# Editing an antibody Fv against ribonuclease H

The starting design is an antibody Fv against ribonuclease H from Candidatus Marinimicrobia. Its heavy chain lies across a surface of helices and strands, while its light chain meets nearby loops and a helix toward the C-terminus.

Target: MKTIYTDGSCKGNPGPGGWAVVMIDDSQTLQKYGGFDPDTTNNRMEISAAIAALKLLDRNESATIFTDSEYVKLGITQWLKNWKMKGWKTANKKSVKNQDLWQALDELNHSGIIWKYVAGHSGNDYNELCDQIAKGMIDAQGLGTDLLK

Starting design: VH: EVQLQESGPSLVKPSQTLSLTCSVTGDSLFFRVWSWIRKFPGNKLEYMGYINFPGITYYHPSLKSRISITRDTSKNQYYLQLNSVTTEDTATYYCASGVSNVWGAGTTVTVSS VL: DIVLTQSPATLSVTPGDSVSLSCRASQSVSILLHWYQQKSHESPRLLIKYASERLSGIPSRFSGSGSGTDFTLSINSVETEDFGMYFCQQGRGLPFTFGGGTKLEIK

The two are predicted to dock like this:
């Protein structure tokens, strides 16, 4: 079963942002991925990292996905069901923030995915590697970096 | 290394649709932001828009009613469609990786009857 | 839209001269200002990102400075291959915008 770490970062909020995925596959091989968005927010990059992690999986493949974003964790575990039932409106009848990304995540998510929280700056090596990759993607403006090798 | 190449017509008549293809080699479209930029006669550059990895687009407000950016990740290509062109759309069109880090060679499109 | 004003429009120099190109933004762009070179019949090439970070393979005679609204591209000892157009581009706010360019030409 694959184990995946995710992270997002943004220079300014809003501003240019990066996301990262570090995947440890069944053979214990480490794979690194990253991306860039020129005008985004921290929360949007955190959701984008989660989407990227899900896209790396085969349909119905089980995995554990770690995030250090409470926003992503709460969205997946608590908010999505309510938003879908209420037609993607908040209590004040406004559209859900980042609805576009949440809808994309919901289409990929399934019961075989275990979502876990890692506290930011907890000393976890893979979470710190994701942070480095996400920031490196901002610095490189989306071109590959040495961190992805 | 990333390489981008534009292809499409060099001449389009007013009121028609301009359709361009960007073919990408040396990188995958899957996790990147891909842009279209044009340069008018007189060296004015305009950032037209982009498509990001989830498939979400941004379009310049002046073009929003006429522009479409799409992609086909299986072909490693992304596309520009600009509807209802006028002579003011005559320009050199560039595709670019990221915001504007690496540019294609550019293709000159003339809009003329 | 954030307007970028480049000056001078044309800069005529002899190889070996040192020059500075100016880019001023109508509002703060922090360090989200990038510099491009475009030679005749070529596509633009990114020289400097984030105001001062030179890309790999760009000669050390190119340097960038500034933050906020006032930015400078400096070329120490211009070489014959440096003649062409130079553009600044802001990445702070959509729509992203470019300056009008500075033409660097031989005197």
């Amino acid at each position: 079963m694959k184990t995946i770490y995710t992270d997002g970062s943004c220079k300014g909020n809003p501003g240019p942002g990066g996301w990262a995925v570090v995947m440890i596959d069944d053979s214990q091989t480490l794979q690194k991925y990253g991306g860039f968005d020129p005008d985004t927010t921290n929360n949007r990059m955190e959701i984008s990292a989660a989407i990227a992690a899900l896209k790396l999986l085969d349909r119905n493949e089980s995995a554990t996905i770690f995030t250090d974003s409470e926003y992503v964790k709460l969205g997946i575990t608590q908010w999505l069901k309510n938003w879908k039932m209420k037609g993607w409106k908040t209590a004040n009848k406004k559209s859900v923030k980042n609805q576009d990304l949440w809808q994309a995540l919901d289409e990929l998510n399934h019961s075989g995915i275990i979502w876990k929280y890692v506290a930011g700056h907890s000393g976890n090596d893979y979470n710190e590697l994701c942070d480095q990759i996400a920031k490196g993607m901002i610095d490189a403006q989306g071109l590959g970096t040495d961190l992805l090798k | 290394e990333v390489q981008l190449q534009e292809s499409g017509p060099s001449l389009v008549k007013p009121s028609q649709t301009l359709s361009l293809t960007c073919s990408v080699t040396g990188d995958s479209l899957f996790f990147r932001v891909w842009s279209w930029i044009r340069k008018f006669p007189g060296n004015k550059l305009e950032y037209m828009g982009y498509i990001n990895f989830p498939g979400i687009t941004y379009y310049h407000p002046s073009l929003k009613s006429r522009i479409s950016i799409t992609r086909d990740t299986s072909k490693n290509q992304y596309y520009l469609q600009l509807n209802s062109v006028t002579t003011e759309d005559t320009a050199t069109y560039y595709c670019a990786s990221g915001v504007s880090n690496v540019w294609g060679a550019g293709t000159t499109v003339t809009v003329s009857s | 839209d954030i307007v970028l004003t480049q000056s001078p429009a044309t800069l005529s120099v002899t190889p070996g001269d040192s020059v500075s190109l100016s880019c001023r933004a109508s509002q703060s762009v922090s360090i989200l200002l990038h510099w491009y070179q475009q030679k005749s019949h070529e596509s633009p090439r990114l020289l400097i990102k984030y105001a001062s970070e030179r890309l790999s393979g760009i000669p050390s005679r190119f340097s960038g400075s500034g933050s906020g609204t006032d930015f400078t591209l400096s070329i120490n000892s211009v070489e014959t291959e440096d003649f062409g157009m130079y553009f600044c581009q802001q990445g702070r706010g959509l729509p992203f915008t470019f300056g009008g360019g500075t033409k660097l030409e031989i005197k």

All structures and binding effects here are computed predictions, not measurements. Numbering is sequential along each chain.

Heavy F31 and F53 pack against a largely hydrophobic patch around target W19 and A52. Heavy V33, Y50 and V99 join light F96 around target P38. Light H34, K49 and Y50 hydrogen-bond to the target's I138–Q141 stretch. Each mutant is compared with the template, meaning the best design so far.

## Heavy V99→A / light Y50→V

This pair gives a predicted loss. In the template, heavy V99 touches target P38, while light Y50 hydrogen-bonds to the target I138 backbone and lies against D139 and Q141. Valine lacks that hydroxyl and ring, a plausible cost, but the mutant has no reliable pose and the edits are not separated.

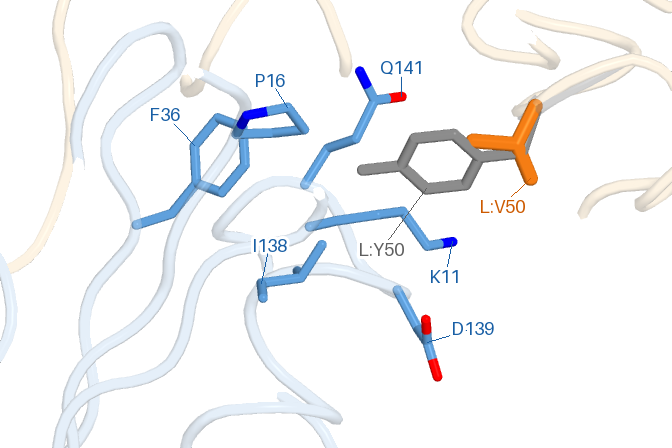
Light Y50→V overlaid on the template's pose near target I138, D139 and Q141, with the old side chain gray, the new one orange and target residues blue. The close-ups each come from a single predicted structure, whose polar contacts are dashed; some don't hold up in repeat predictions, and the text doesn't count them.

## Heavy F30→L / light Y50→D

Predicted affinity decreases with these edits. Heavy F30 originally rests on target K55; the mutant cannot be placed with confidence. Aspartate at light 50 removes the ring and may bring a negative charge near target D139, though either edit could be responsible.

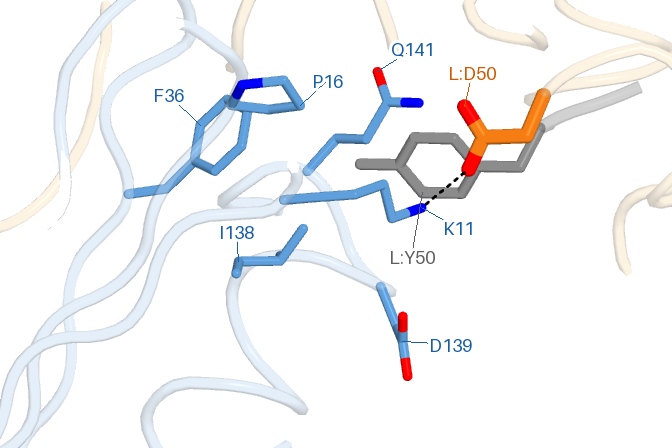
Light Y50→D near target I138, D139 and Q141.

## Heavy F53→L / heavy P54→K

These CDR-H2 edits are computed to be unfavorable. Heavy F53 spans target W19, S48, I51, A52 and K55, and heavy P54 touches target L101. The new contacts are uncertain, but losing a ring and adding a charge could both suit this nonpolar surface poorly.

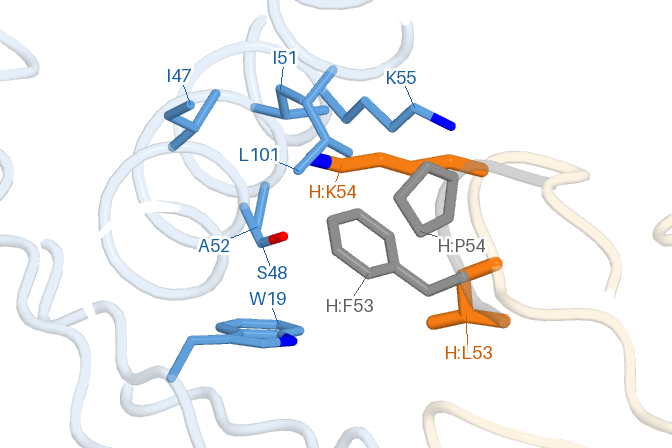
Heavy F53→L / P54→K overlaid on the template's pose, with target W19, I51, K55 and L101.

## Heavy V99→A / light G91→A

The two alanines bring a large predicted gain. Heavy A99 keeps valine's contact with target P38, which light 91 only grazes before and after. Elsewhere, heavy N101 gains a hydrogen bond to target Q141, and heavy R32 loses one to the target G34 backbone.

The local contacts explain little; perhaps the CDR3 loops settle differently. Neither edit can take the credit alone, and both enter the template.

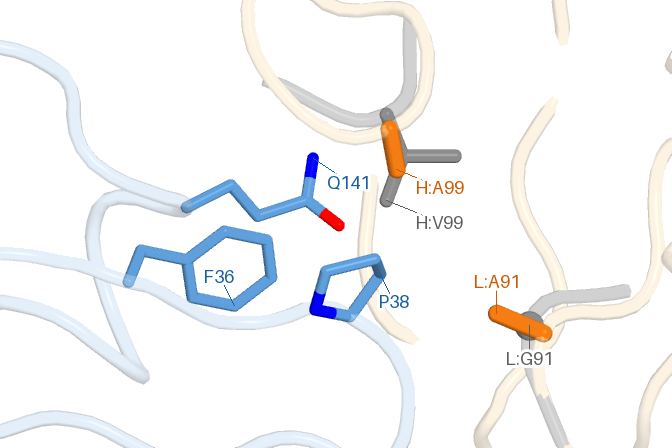
Heavy V99→A / light G91→A with target F36, P38 and Q141.

## Heavy N52→R

Arginine here is predicted to weaken binding sharply. The template's asparagine only brushes target D37, whereas arginine packs against it and forms a salt bridge. However, it also approaches the positive target R44, and heavy F53 loses contact with target S48. Repulsion and disturbed packing may outweigh both the bridge and other new contacts, including a hydrogen bond from heavy Y50 to target D37.

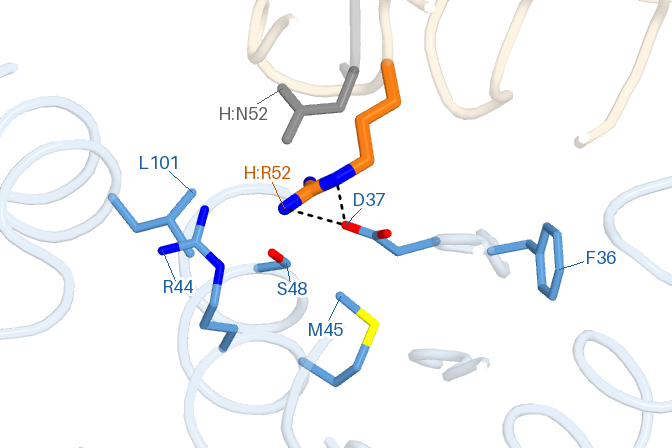
Heavy N52→R with target D37, R44 and S48.

## Light K49→Y / light F96→L

This mutant shows a large predicted loss. Light K49 hydrogen-bonds to the target D139 backbone, and light F96 covers target P38 and D39. Both interactions may suffer, but without a dependable pose the cause stays open.

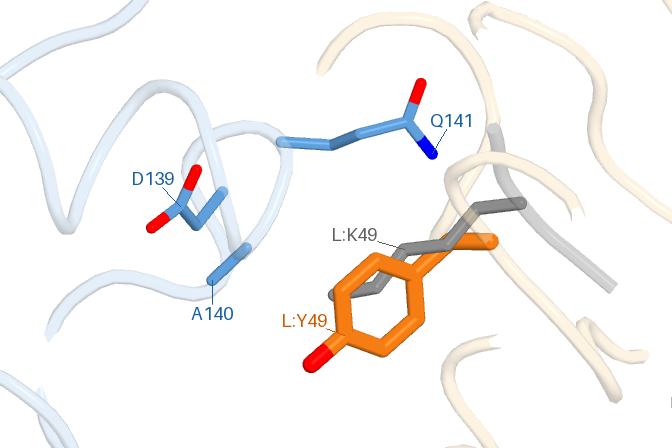
Light K49→Y beside target D139, A140 and Q141.

## Heavy P54→G / light A91→G

The two glycines are computed to be strongly unfavorable. They remove the proline that meets target L101 and the methyl group near target P38, and no trustworthy pose emerges. Glycine makes loops more flexible, so ordering them on the target may cost more.

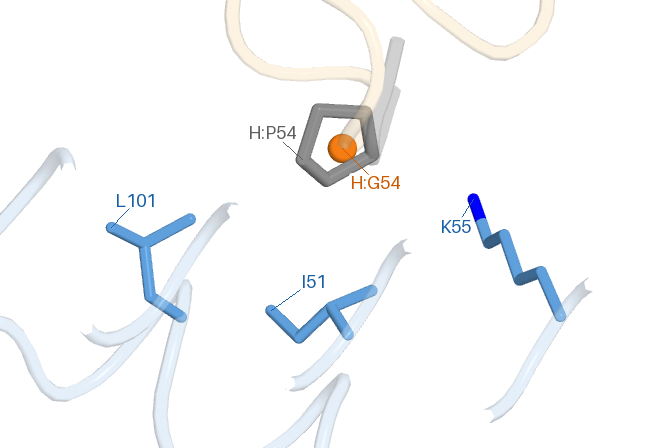
Heavy P54→G near target I51, K55 and L101.

## Heavy P54→I

With isoleucine here, predicted affinity increases greatly. Where proline touches target L101, isoleucine lies against target S48 and I51, and heavy F53 gives up its own contact with I51. A branched hydrophobic side chain probably fits this helix face better. This single edit is carried forward.

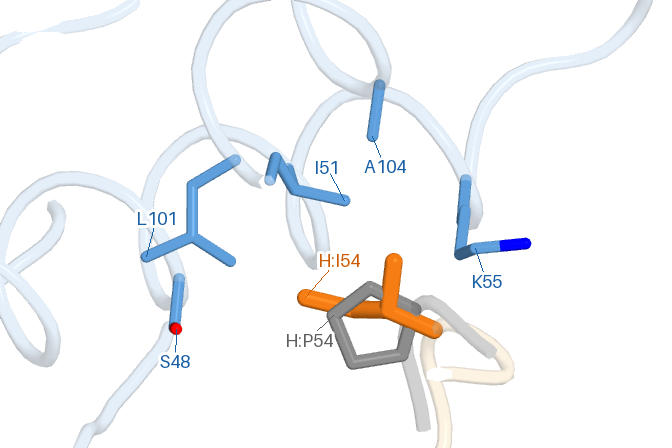
Heavy P54→I with target S48, I51 and L101.

## Heavy G98→I

This CDR-H3 edit is predicted to weaken binding. Glycine skims target F36 and Q141, and isoleucine still only skims Q141, although heavy A99 gains packing there. The added bulk seems to find too little surface to pay for accommodating it.

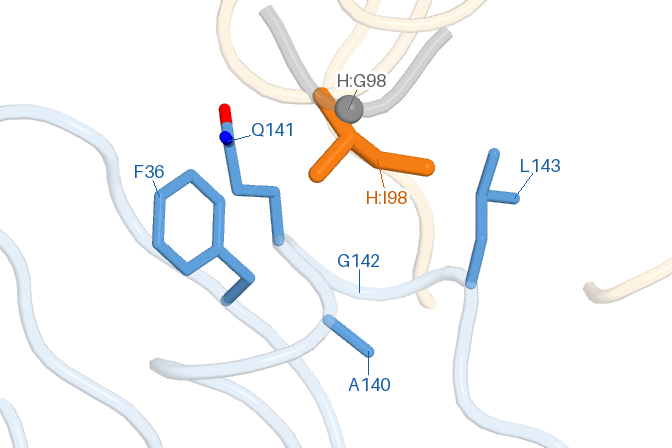
Heavy G98→I near target F36, Q141 and L143.

## Heavy S100→G

Replacing this serine leaves predicted affinity essentially unchanged. Neither residue makes lasting contact with the target, which fits a neutral result. The template keeps serine.

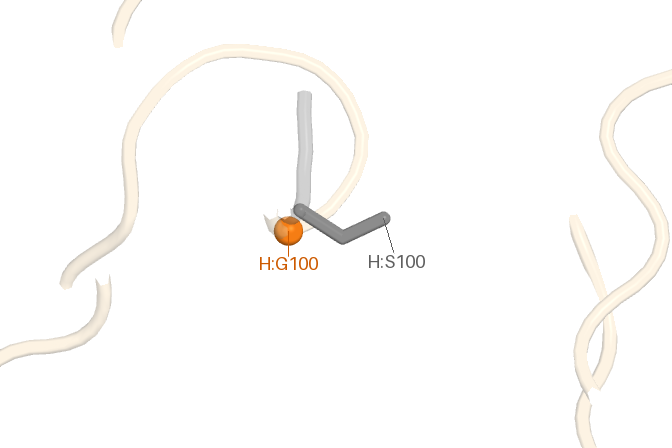
Heavy S100→G, with no target residue close enough to draw.

## Heavy G98→I / light K49→F

Together these edits are computed to be favorable. Light F49 trades lysine's hydrogen bond to the target D139 backbone for packing against A140 and Q141. Heavy I98 now rests on target F36 and P38, and heavy A99 reaches target L143. Meanwhile, heavy R32 loses its contacts with target G142 and L143, and heavy V33 leaves target P38.

Since heavy G98→I alone is a predicted loss, light K49→F makes the difference in this background, possibly by letting the isoleucine seat against the target. Its effect without the isoleucine is unknown. Both edits join the template.

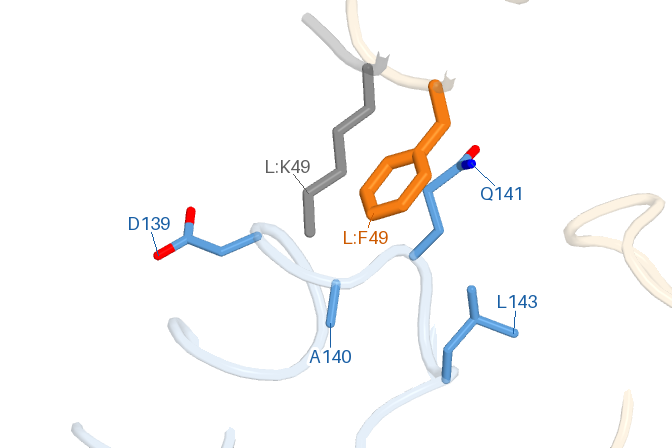
Light K49→F with target D139, A140, Q141 and L143.

## Heavy F31→I / heavy I54→R

Predicted affinity decreases steeply for this pair. Heavy F31 covers target W19, Y33, A52 and L56, while heavy I54 sits on target S48 and I51. The mutant's placement is unresolved, but it plausibly suffers from losing a broad ring, putting charge on a hydrophobic contact, or both.

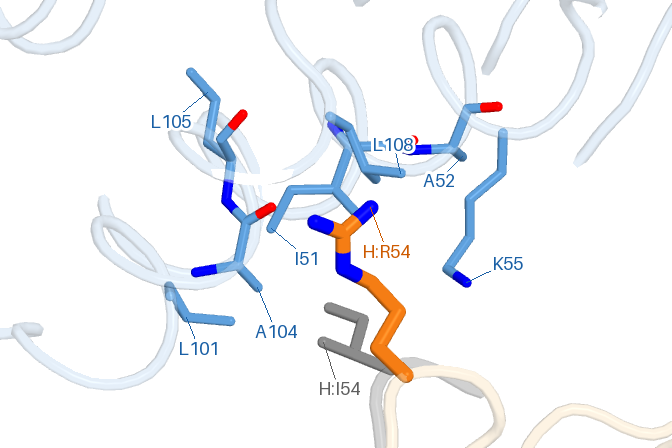
Heavy I54→R overlaid on the template's pose near target I51, K55 and L101.

## Heavy Y50→T

Threonine here causes a large predicted loss. The tyrosine leans on target P38, whereas threonine holds no consistent contact, presumably because it is too short. Light L94 and F96 gain interactions with target D39, which apparently do not compensate.

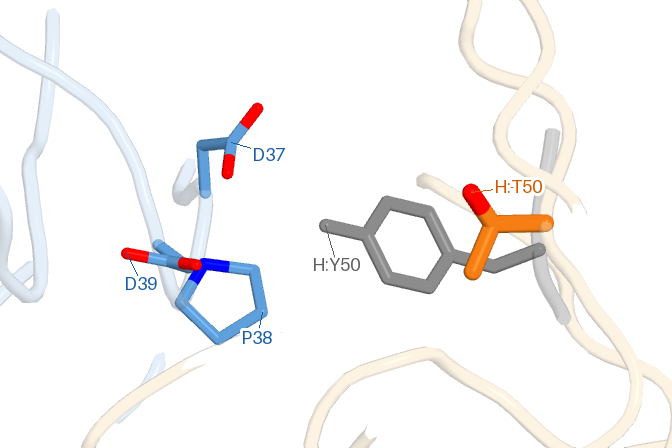
Heavy Y50→T beside target D37, P38 and D39.

## Heavy F53→V

This edit is computed to be highly unfavorable. The phenylalanine bridges target W19 on a strand and S48, A52 and K55 on a helix. With valine there is no convincing pose, suggesting that hydrophobicity is not enough without the ring's reach.

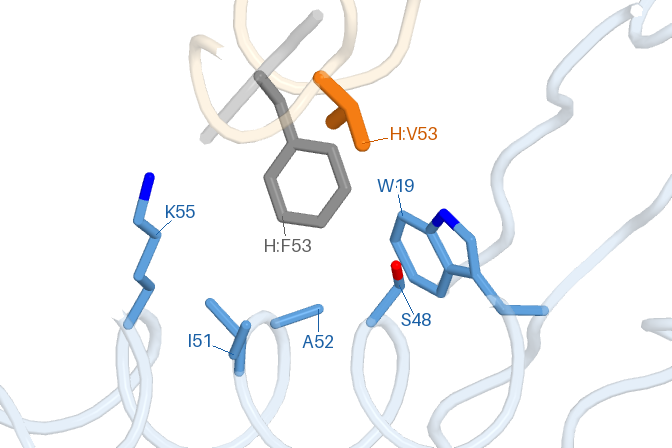
Heavy F53→V with target W19, S48, A52 and K55.

## Heavy F53→L / light Y50→V

This combination is predicted to weaken binding greatly. It removes the ring on target W19 along with the tyrosine bonded to the target I138 backbone, and the resulting contacts cannot be assigned. Each edit also appears in an earlier unfavorable pair, but neither is tested alone.

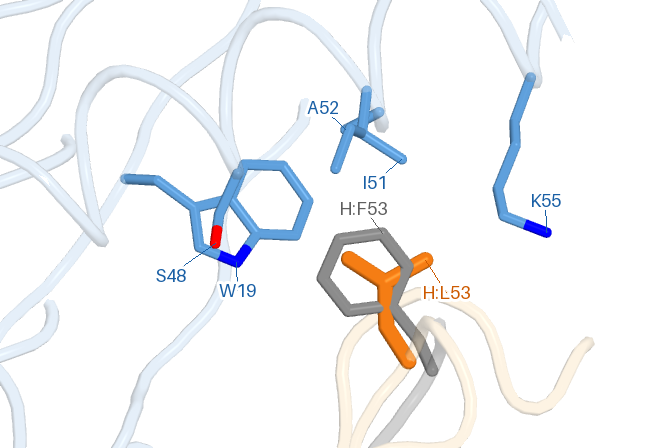
Heavy F53→L near target W19, I51, A52 and K55.

## The final design

The best design overall is: VH: EVQLQESGPSLVKPSQTLSLTCSVTGDSLFFRVWSWIRKFPGNKLEYMGYINFIGITYYHPSLKSRISITRDTSKNQYYLQLNSVTTEDTATYYCASIASNVWGAGTTVTVSS VL: DIVLTQSPATLSVTPGDSVSLSCRASQSVSILLHWYQQKSHESPRLLIFYASERLSGIPSRFSGSGSGTDFTLSINSVETEDFGMYFCQQARGLPFTFGGGTKLEIK

It carries heavy P54→I / G98→I / V99→A and light K49→F / G91→A. Its interface is modelled with confidence, and its predicted gain over the start is large.

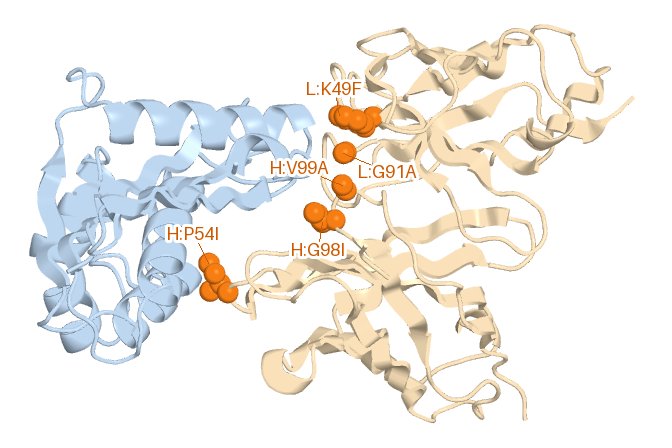
The final complex, with the target pale blue, the binder pale orange and side chains that differ from the start as orange spheres.

## What this target wants

The predictions favor broad hydrophobic cover of target W19 and the neighboring helix, with phenylalanine at heavy 53, isoleucine at heavy 54 and probably the ring of heavy F31. Around target P38 they favor tyrosine at heavy 50, alongside light F96, and the paired alanines at heavy 99 and light 91.

Along target I138–Q141, they favor light F49 combined with heavy I98, and a hydrogen-bonding tyrosine at light 50. The case for heavy F31, light Y50 and light F96 rests on their contacts and on double mutants, so it is less firm.

The predictions argue against shrinking the interface aromatics and against arginine at heavy 52, where a salt bridge to target D37 comes with target R44 close by. Positive charge or glycine at heavy 54 also looks unfavorable, though each is seen only beside another edit.